The starting design was a 67-residue minibinder, three helices preceded by an N-terminal loop, modelled against an N-acetyltransferase from a Candidatus Heimdallarchaeota archaeon.

Target sequence: MKPKIRLATAYDIDAVFEIEKLCFNKLEQFDKNFFYLFLMRRNFEIFFVATIEDEAQESKLVGFIIAYLNKIGNYEIATVNVHPDFRNQRIGLELMVELEKAIKIIIPELVKSKKIDENSQNIIIELTVHDKNDTAIALYDKLEYKRLETIPNYYQKGKNGIRMIKSLKLK

Starting binder sequence: GKVFLGPFDDEQLEDFLEALIEDMDEEDVEEMLKFLKKFMDPKAFEYVSVLIERLFEEKVEEEAKKQ

All structures and binding effects described here were computed, and none has been tested by experiment.

The binder's N-terminal loop lay along the target, with Phe4 against target Phe24, Glu28 and Tyr155, and Phe8 against target Phe30, Phe38 and Tyr68. Binder helices 1 and 2 covered the target helix spanning Asn33 to Met40, chiefly through Phe16, Phe35, Leu36 and Phe39. Around this hydrophobic patch, acidic binder side chains paired with target Arg42, Lys71 and Lys115. The starting design served as the first lead.

## Variant 1: helix 2

With F35P+L36F+F39A, predicted affinity fell sharply, and the model found no reliable placement for the binder. The original residues had together covered target Ala10, Tyr11, Tyr36, Leu37, Leu39 and Met40. Proline can break a helix, phenylalanine may crowd a leucine's space, and alanine gives up a ring, so any of the three could have been responsible.

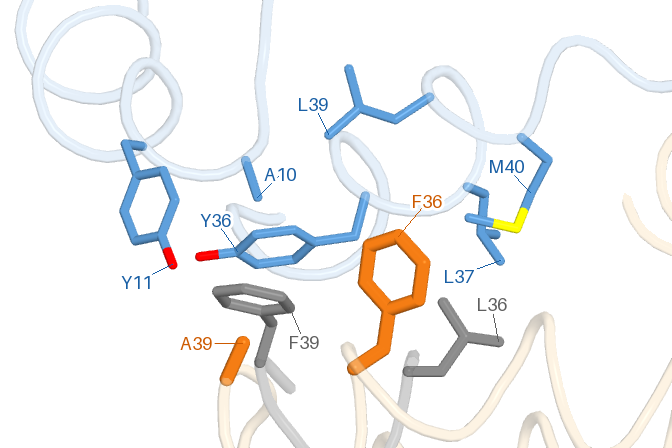
L36F and F39A, laid onto the earlier pose near target Tyr36 and Leu37, with old side chains gray, new ones orange and target residues blue. Each close-up shows one of several predicted models, with close polar atoms joined by dashes; a bond that most other predictions lack is treated as absent in the text.

## Variant 2: positions 18 and 39

E18K+F39Y scored level with the current lead and was not kept. Binder Lys18 lost the glutamate's salt bridge to target Lys71, while Tyr39 held target Ala10 and Tyr36 but not Tyr11. Both lost contacts seemed dispensable, unless the mutations offset each other.

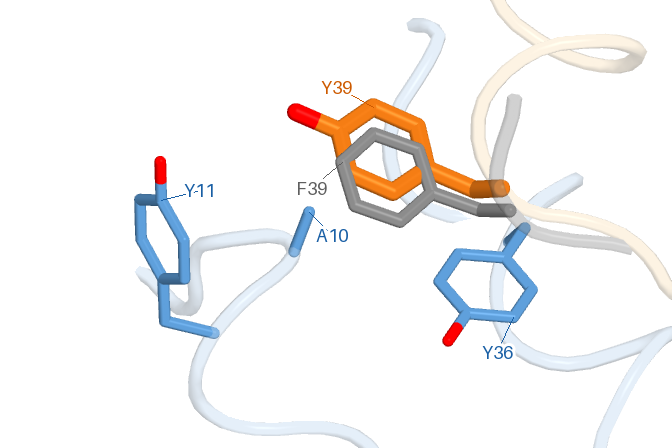
F39Y beside target Ala10, Tyr11 and Tyr36.

## Variant 3: positions 22 and 35

E22Q+F35V scored below the current lead. In helix 1, Gln22 replaced a salt bridge to target Lys115 with a hydrogen bond. In helix 2, Val35 still reached target Met40 but no longer Ala10 or Leu39. Weaker charge pairing and reduced hydrophobic cover were both plausible causes.

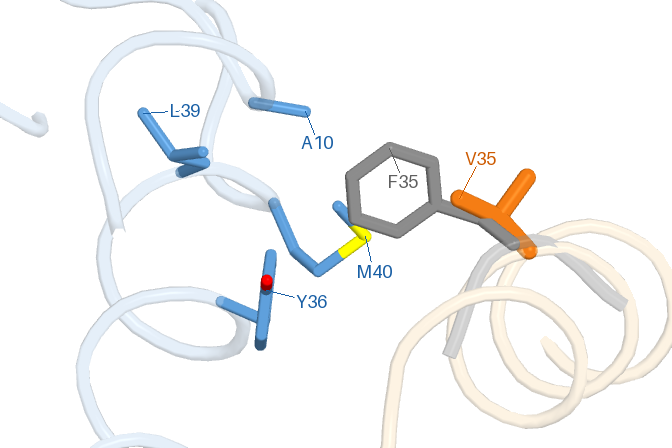
F35V with target Ala10, Tyr36, Leu39 and Met40.

## Variant 4: positions 19 and 36

A19F+L36Q was far less likely to bind, by the model, which could not settle on a pose. Binder Ala19 had only grazed target Asn43, whereas Leu36 had rested on target Tyr36 and Leu37. A polar amide probably suited that greasy surface poorly, though the added bulk at 19 may also have interfered.

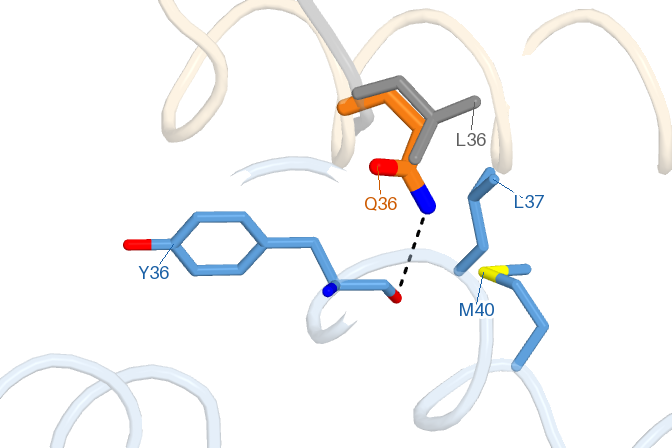
L36Q near target Tyr36, Leu37 and Met40.

## Variant 5: positions 28 and 35

Predicted affinity fell with D28R+F35Q. Binder Asp28 had formed a salt bridge with target Arg42; arginine brought a like charge and made no lasting contact. Gln35, like valine before it, retained only target Met40. The two losses could not be weighed separately.

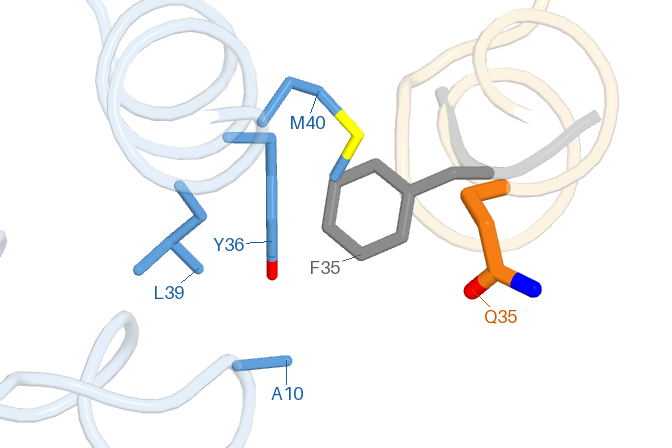
F35Q with target Ala10, Tyr36, Leu39 and Met40.

## Variant 6: positions 8, 19 and 39

F8W+A19V+F39H scored above the current lead and replaced it. In the binder's loop, Trp8 kept target Phe30, Phe38 and Tyr68 and added Phe34, suggesting that a larger ring filled this aromatic pocket more fully. Binder Val19 leaned on target Lys71 and made a backbone hydrogen bond to Asn43, while His39 kept target Ala10 and Tyr36. The pose also shifted, bringing binder Pro7 against target Phe30, and no single mutation could be credited.

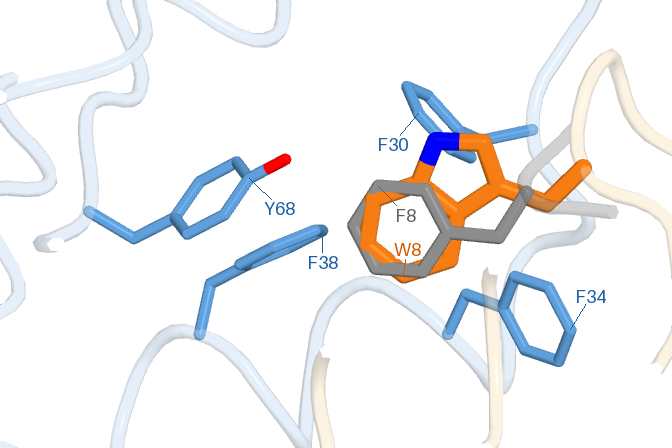
F8W among target Phe30, Phe34, Phe38 and Tyr68.

## Variant 7: position 7

P7R raised predicted affinity and was carried forward. Where proline had touched only target Phe30, the arginine lay against Phe24, Glu28, Phe30 and Tyr155, formed a salt bridge with Glu20, and hydrogen-bonded to Thr79 and the Glu28 backbone. Its own backbone also paired with that of Glu28. Arginine probably suited the site because its long stem could lie among aromatic rings while its charged tip reached polar partners.

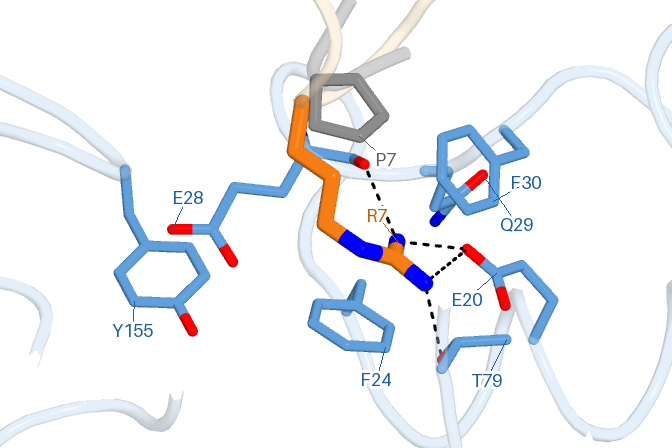
P7R with target Glu20, Phe24, Glu28, Phe30, Thr79 and Tyr155.

## Variant 8: helix 2

F35D+L36A+H39N was less likely to bind than the current lead, by the model. Binder Asp35 left target Leu39 and Met40 for a salt bridge with Arg42, while binder Asp28 lost its own bridge to that arginine. Ala36 no longer reached target Tyr36 or Leu37, although Asn39 stayed on Tyr36. The variant apparently gave up hydrophobic packing merely to exchange one ion pair for another.

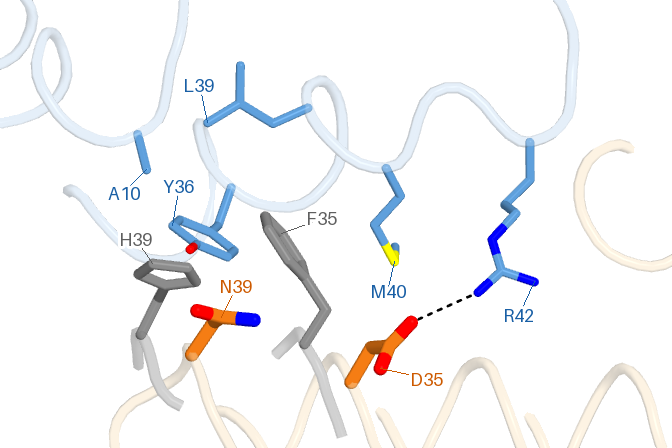
H39N and F35D near target Tyr36, Leu39, Met40 and Arg42.

## Variant 9: positions 15 and 32

Predicted affinity held steady with D15R+M32D, so the lead stood. In helix 1, Arg15 lost the aspartate's salt bridge to target Lys71. In helix 2, Asp32 kept the methionine's contact with target Met40 and added a bridge to Arg42. The gain and loss may have cancelled, or both may have been minor.

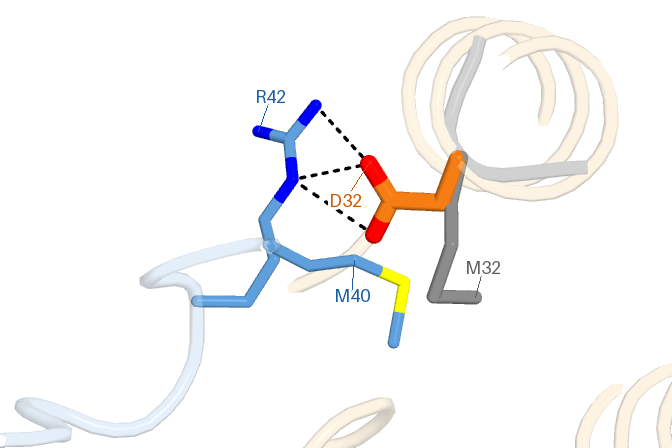
M32D beside target Met40 and Arg42.

## Variant 10: position 4

F4D lowered predicted affinity. By this stage, binder Phe4 had moved to lie against target Asp31, Asn33 and Phe34, with a backbone hydrogen bond to Asp31. The aspartate only brushed target Lys26 and Asp31, and binder Arg7 lost its hydrogen bond to target Thr79 and its backbone pairing with Glu28. The ring therefore seemed to steady the surrounding loop as well as supply packing.

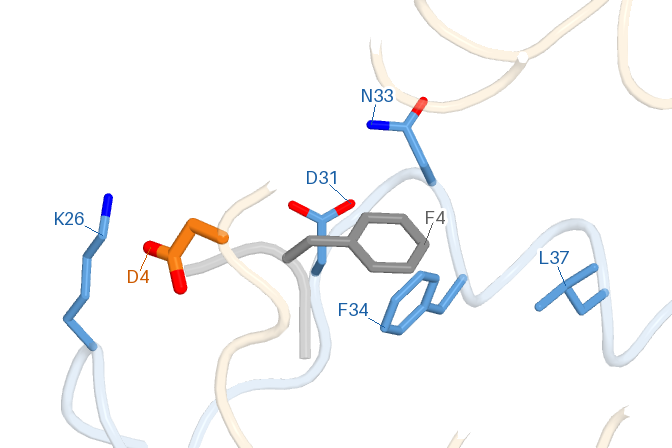
F4D near target Lys26, Asp31, Asn33 and Phe34.

## Variant 11: positions 6, 7 and 35

G6S+R7K+F35H scored below the current lead. Binder Lys7 kept target Glu28 and Phe30 and found backbone partners in Gln29 and Ala78, but lost Glu20, Phe24, Thr79 and Tyr155. Ser6, replacing a glycine that had made little contact, settled against target Phe34 as binder Trp8 left it. Binder His35 held only target Met40. Lysine did not reproduce arginine's network, though any of these mutations could have caused the drop.

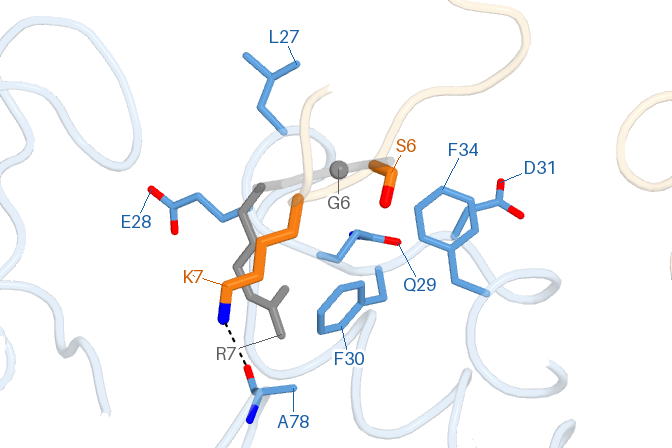
R7K and G6S with target Glu28, Gln29, Phe30, Phe34 and Ala78.

## Variant 12: position 33

Predicted affinity fell with L33I, although neither side chain at this helix 2 position had a stable target contact. The pose shifted: binder Val3 gained target Val80 and Tyr140, but Phe4 lost target Asp31 and Arg7 lost its bridge to target Glu20. Local contacts did not explain this; the beta-branched isoleucine may have disturbed the binder's own packing.

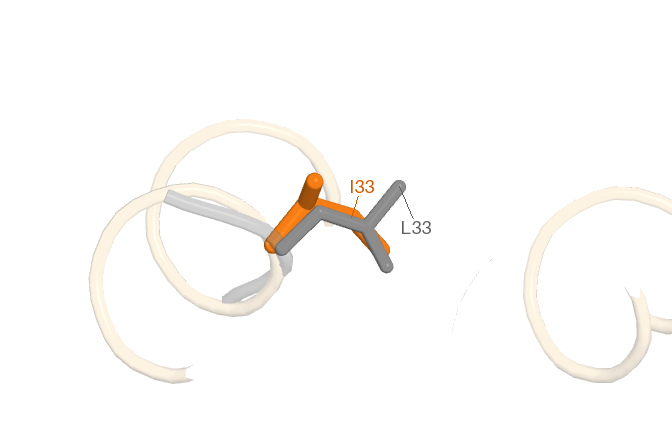
L33I, with no target residue close enough to be drawn.

## Variant 13: position 46

E46K left predicted affinity essentially unchanged and was set aside. This position in binder helix 3 did not engage the target with either residue, which probably explained why reversing its charge mattered so little.

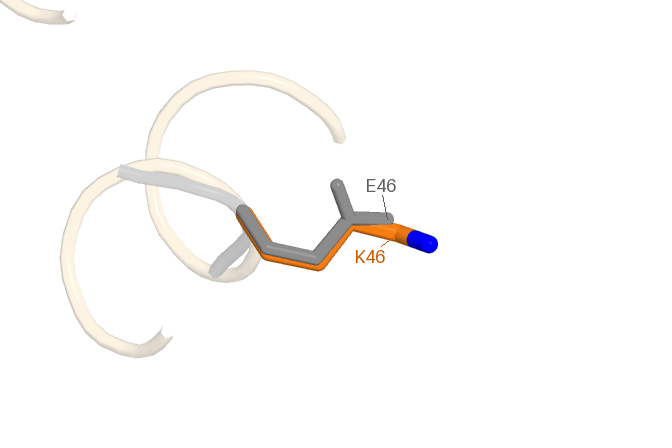
E46K, with no target residue within drawing range.

## Variant 14: positions 6 and 35

The model rated G6H+F35T less likely to bind than the current lead. Binder His6 gained a hydrogen bond to target Tyr154, but the pose moved, breaking the backbone bonds from binder Phe4 and Arg7 to target Asp31 and Glu28. Binder Thr35 lost target Leu39 and scarcely reached Met40. Glycine's flexibility may have helped seat the loop, but its replacement was again confounded with the loss of Phe35.

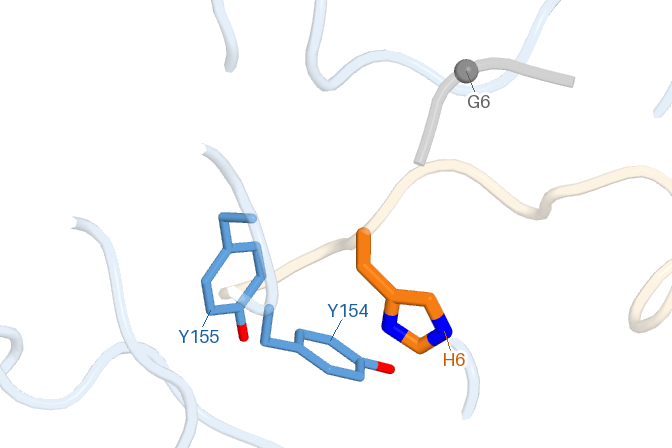
G6H near target Tyr154 and Tyr155, with the old binder laid onto the new pose.

## Variant 15: positions 5 and 10

L5Y+D10P raised predicted affinity and became the current lead. Binder Tyr5 only skimmed target Phe30 and Phe34, as the leucine had, and position 10 stayed clear of the target. Binder Phe4 gained a contact with target Leu37, but the contacts otherwise explained little. Proline near the start of helix 1 may have helped fix the binder's shape.

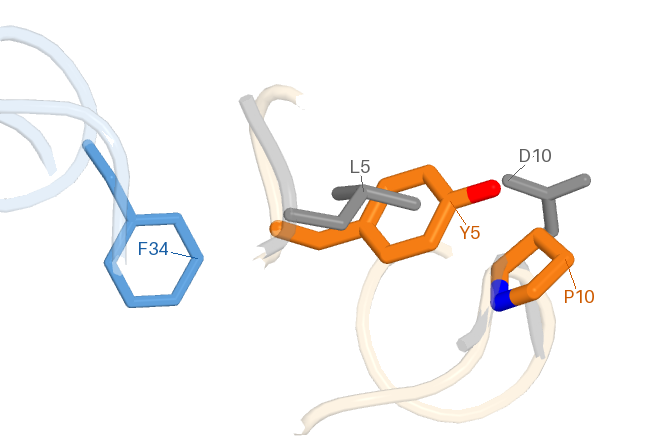
L5Y and D10P, shown with target Phe34.

## Variant 16: positions 3, 13 and 22

V3K+L13H+E22P scored far below the current lead. Binder Lys3 lost the valine's faint contact with target Gln29 and Asp31, His13 put a polar ring against target Phe34 where leucine had sat loosely, and Pro22 gave up the bridge to target Lys115. The pose shifted, pulling binder Phe4 off target Asp31 and Asn33. A proline late in helix 1 and a histidine facing a hydrophobic surface were both reasonable suspects.

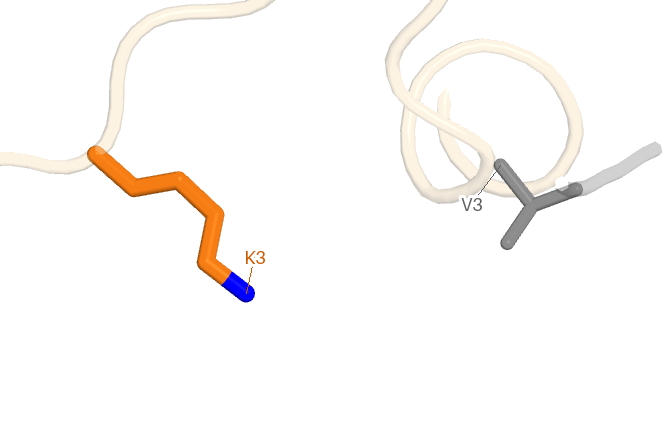
V3K, with the old binder laid onto the new pose and no target residue near enough to draw.

## Variant 17: positions 17 and 20

L17I+L20V scored about the same as the current lead and was not adopted. In binder helix 1, Ile17 lost the leucine's contact with target Leu37, while Val20 remained only loosely against target Met40, Arg42, Asn43 and Glu45. Both positions appeared to tolerate modest hydrophobic substitutions.

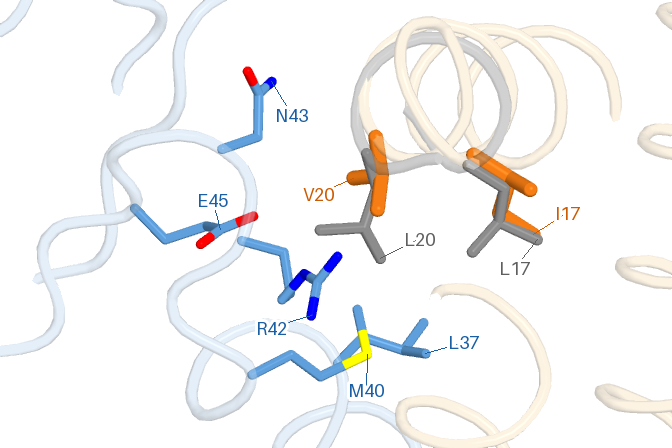
L20V and L17I near target Leu37, Met40, Arg42, Asn43 and Glu45.

## What the predictions favor

The best design was variant 15, carrying L5Y+P7R+F8W+D10P+A19V+F39H. Its predicted affinity was far above that of the start, and its interface was modelled with confidence.

Final binder sequence: GKVFYGRWDPEQLEDFLEVLIEDMDEEDVEEMLKFLKKHMDPKAFEYVSVLIERLFEEKVEEEAKKQ

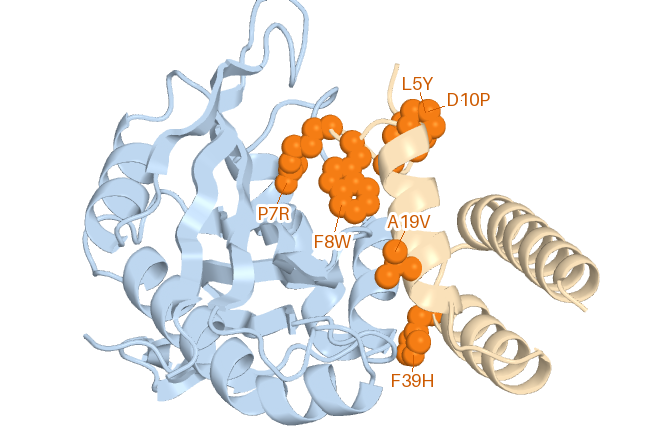
The final complex, with the target pale blue, the binder pale orange and side chains that differ from the start as orange spheres.

The predictions favored a well-anchored N-terminal loop, with arginine at binder position 7 reaching target Glu20 and Thr79, and phenylalanine at 4 against target Asn33, Phe34 and Leu37. Single mutations supported both choices. Tryptophan at 8, among target Phe30, Phe34, Phe38 and Tyr68, arrived as part of a favorable combination. Binder Phe16 on target Leu37, Phe38 and Tyr68, and binder Asp41 bonded to target Asn33, appeared in both the starting and final designs but were never varied.

In helix 2, the model favored binder Phe35 and Leu36 over the target's Tyr36-to-Met40 surface. Every variant replacing either scored lower, though always alongside other mutations. Position 39 accommodated phenylalanine, tyrosine or histidine. Acidic residues complemented target Arg42, Lys71 and Lys115, although bridges to Lys71 were lost in variants that scored level.

The predictions argued against small or polar residues at binder positions 4, 35 and 36, and, less conclusively, against replacing Gly6 or placing proline within a helix. They also favored keeping binder Leu33, whose replacement lowered predicted affinity even without direct target contact.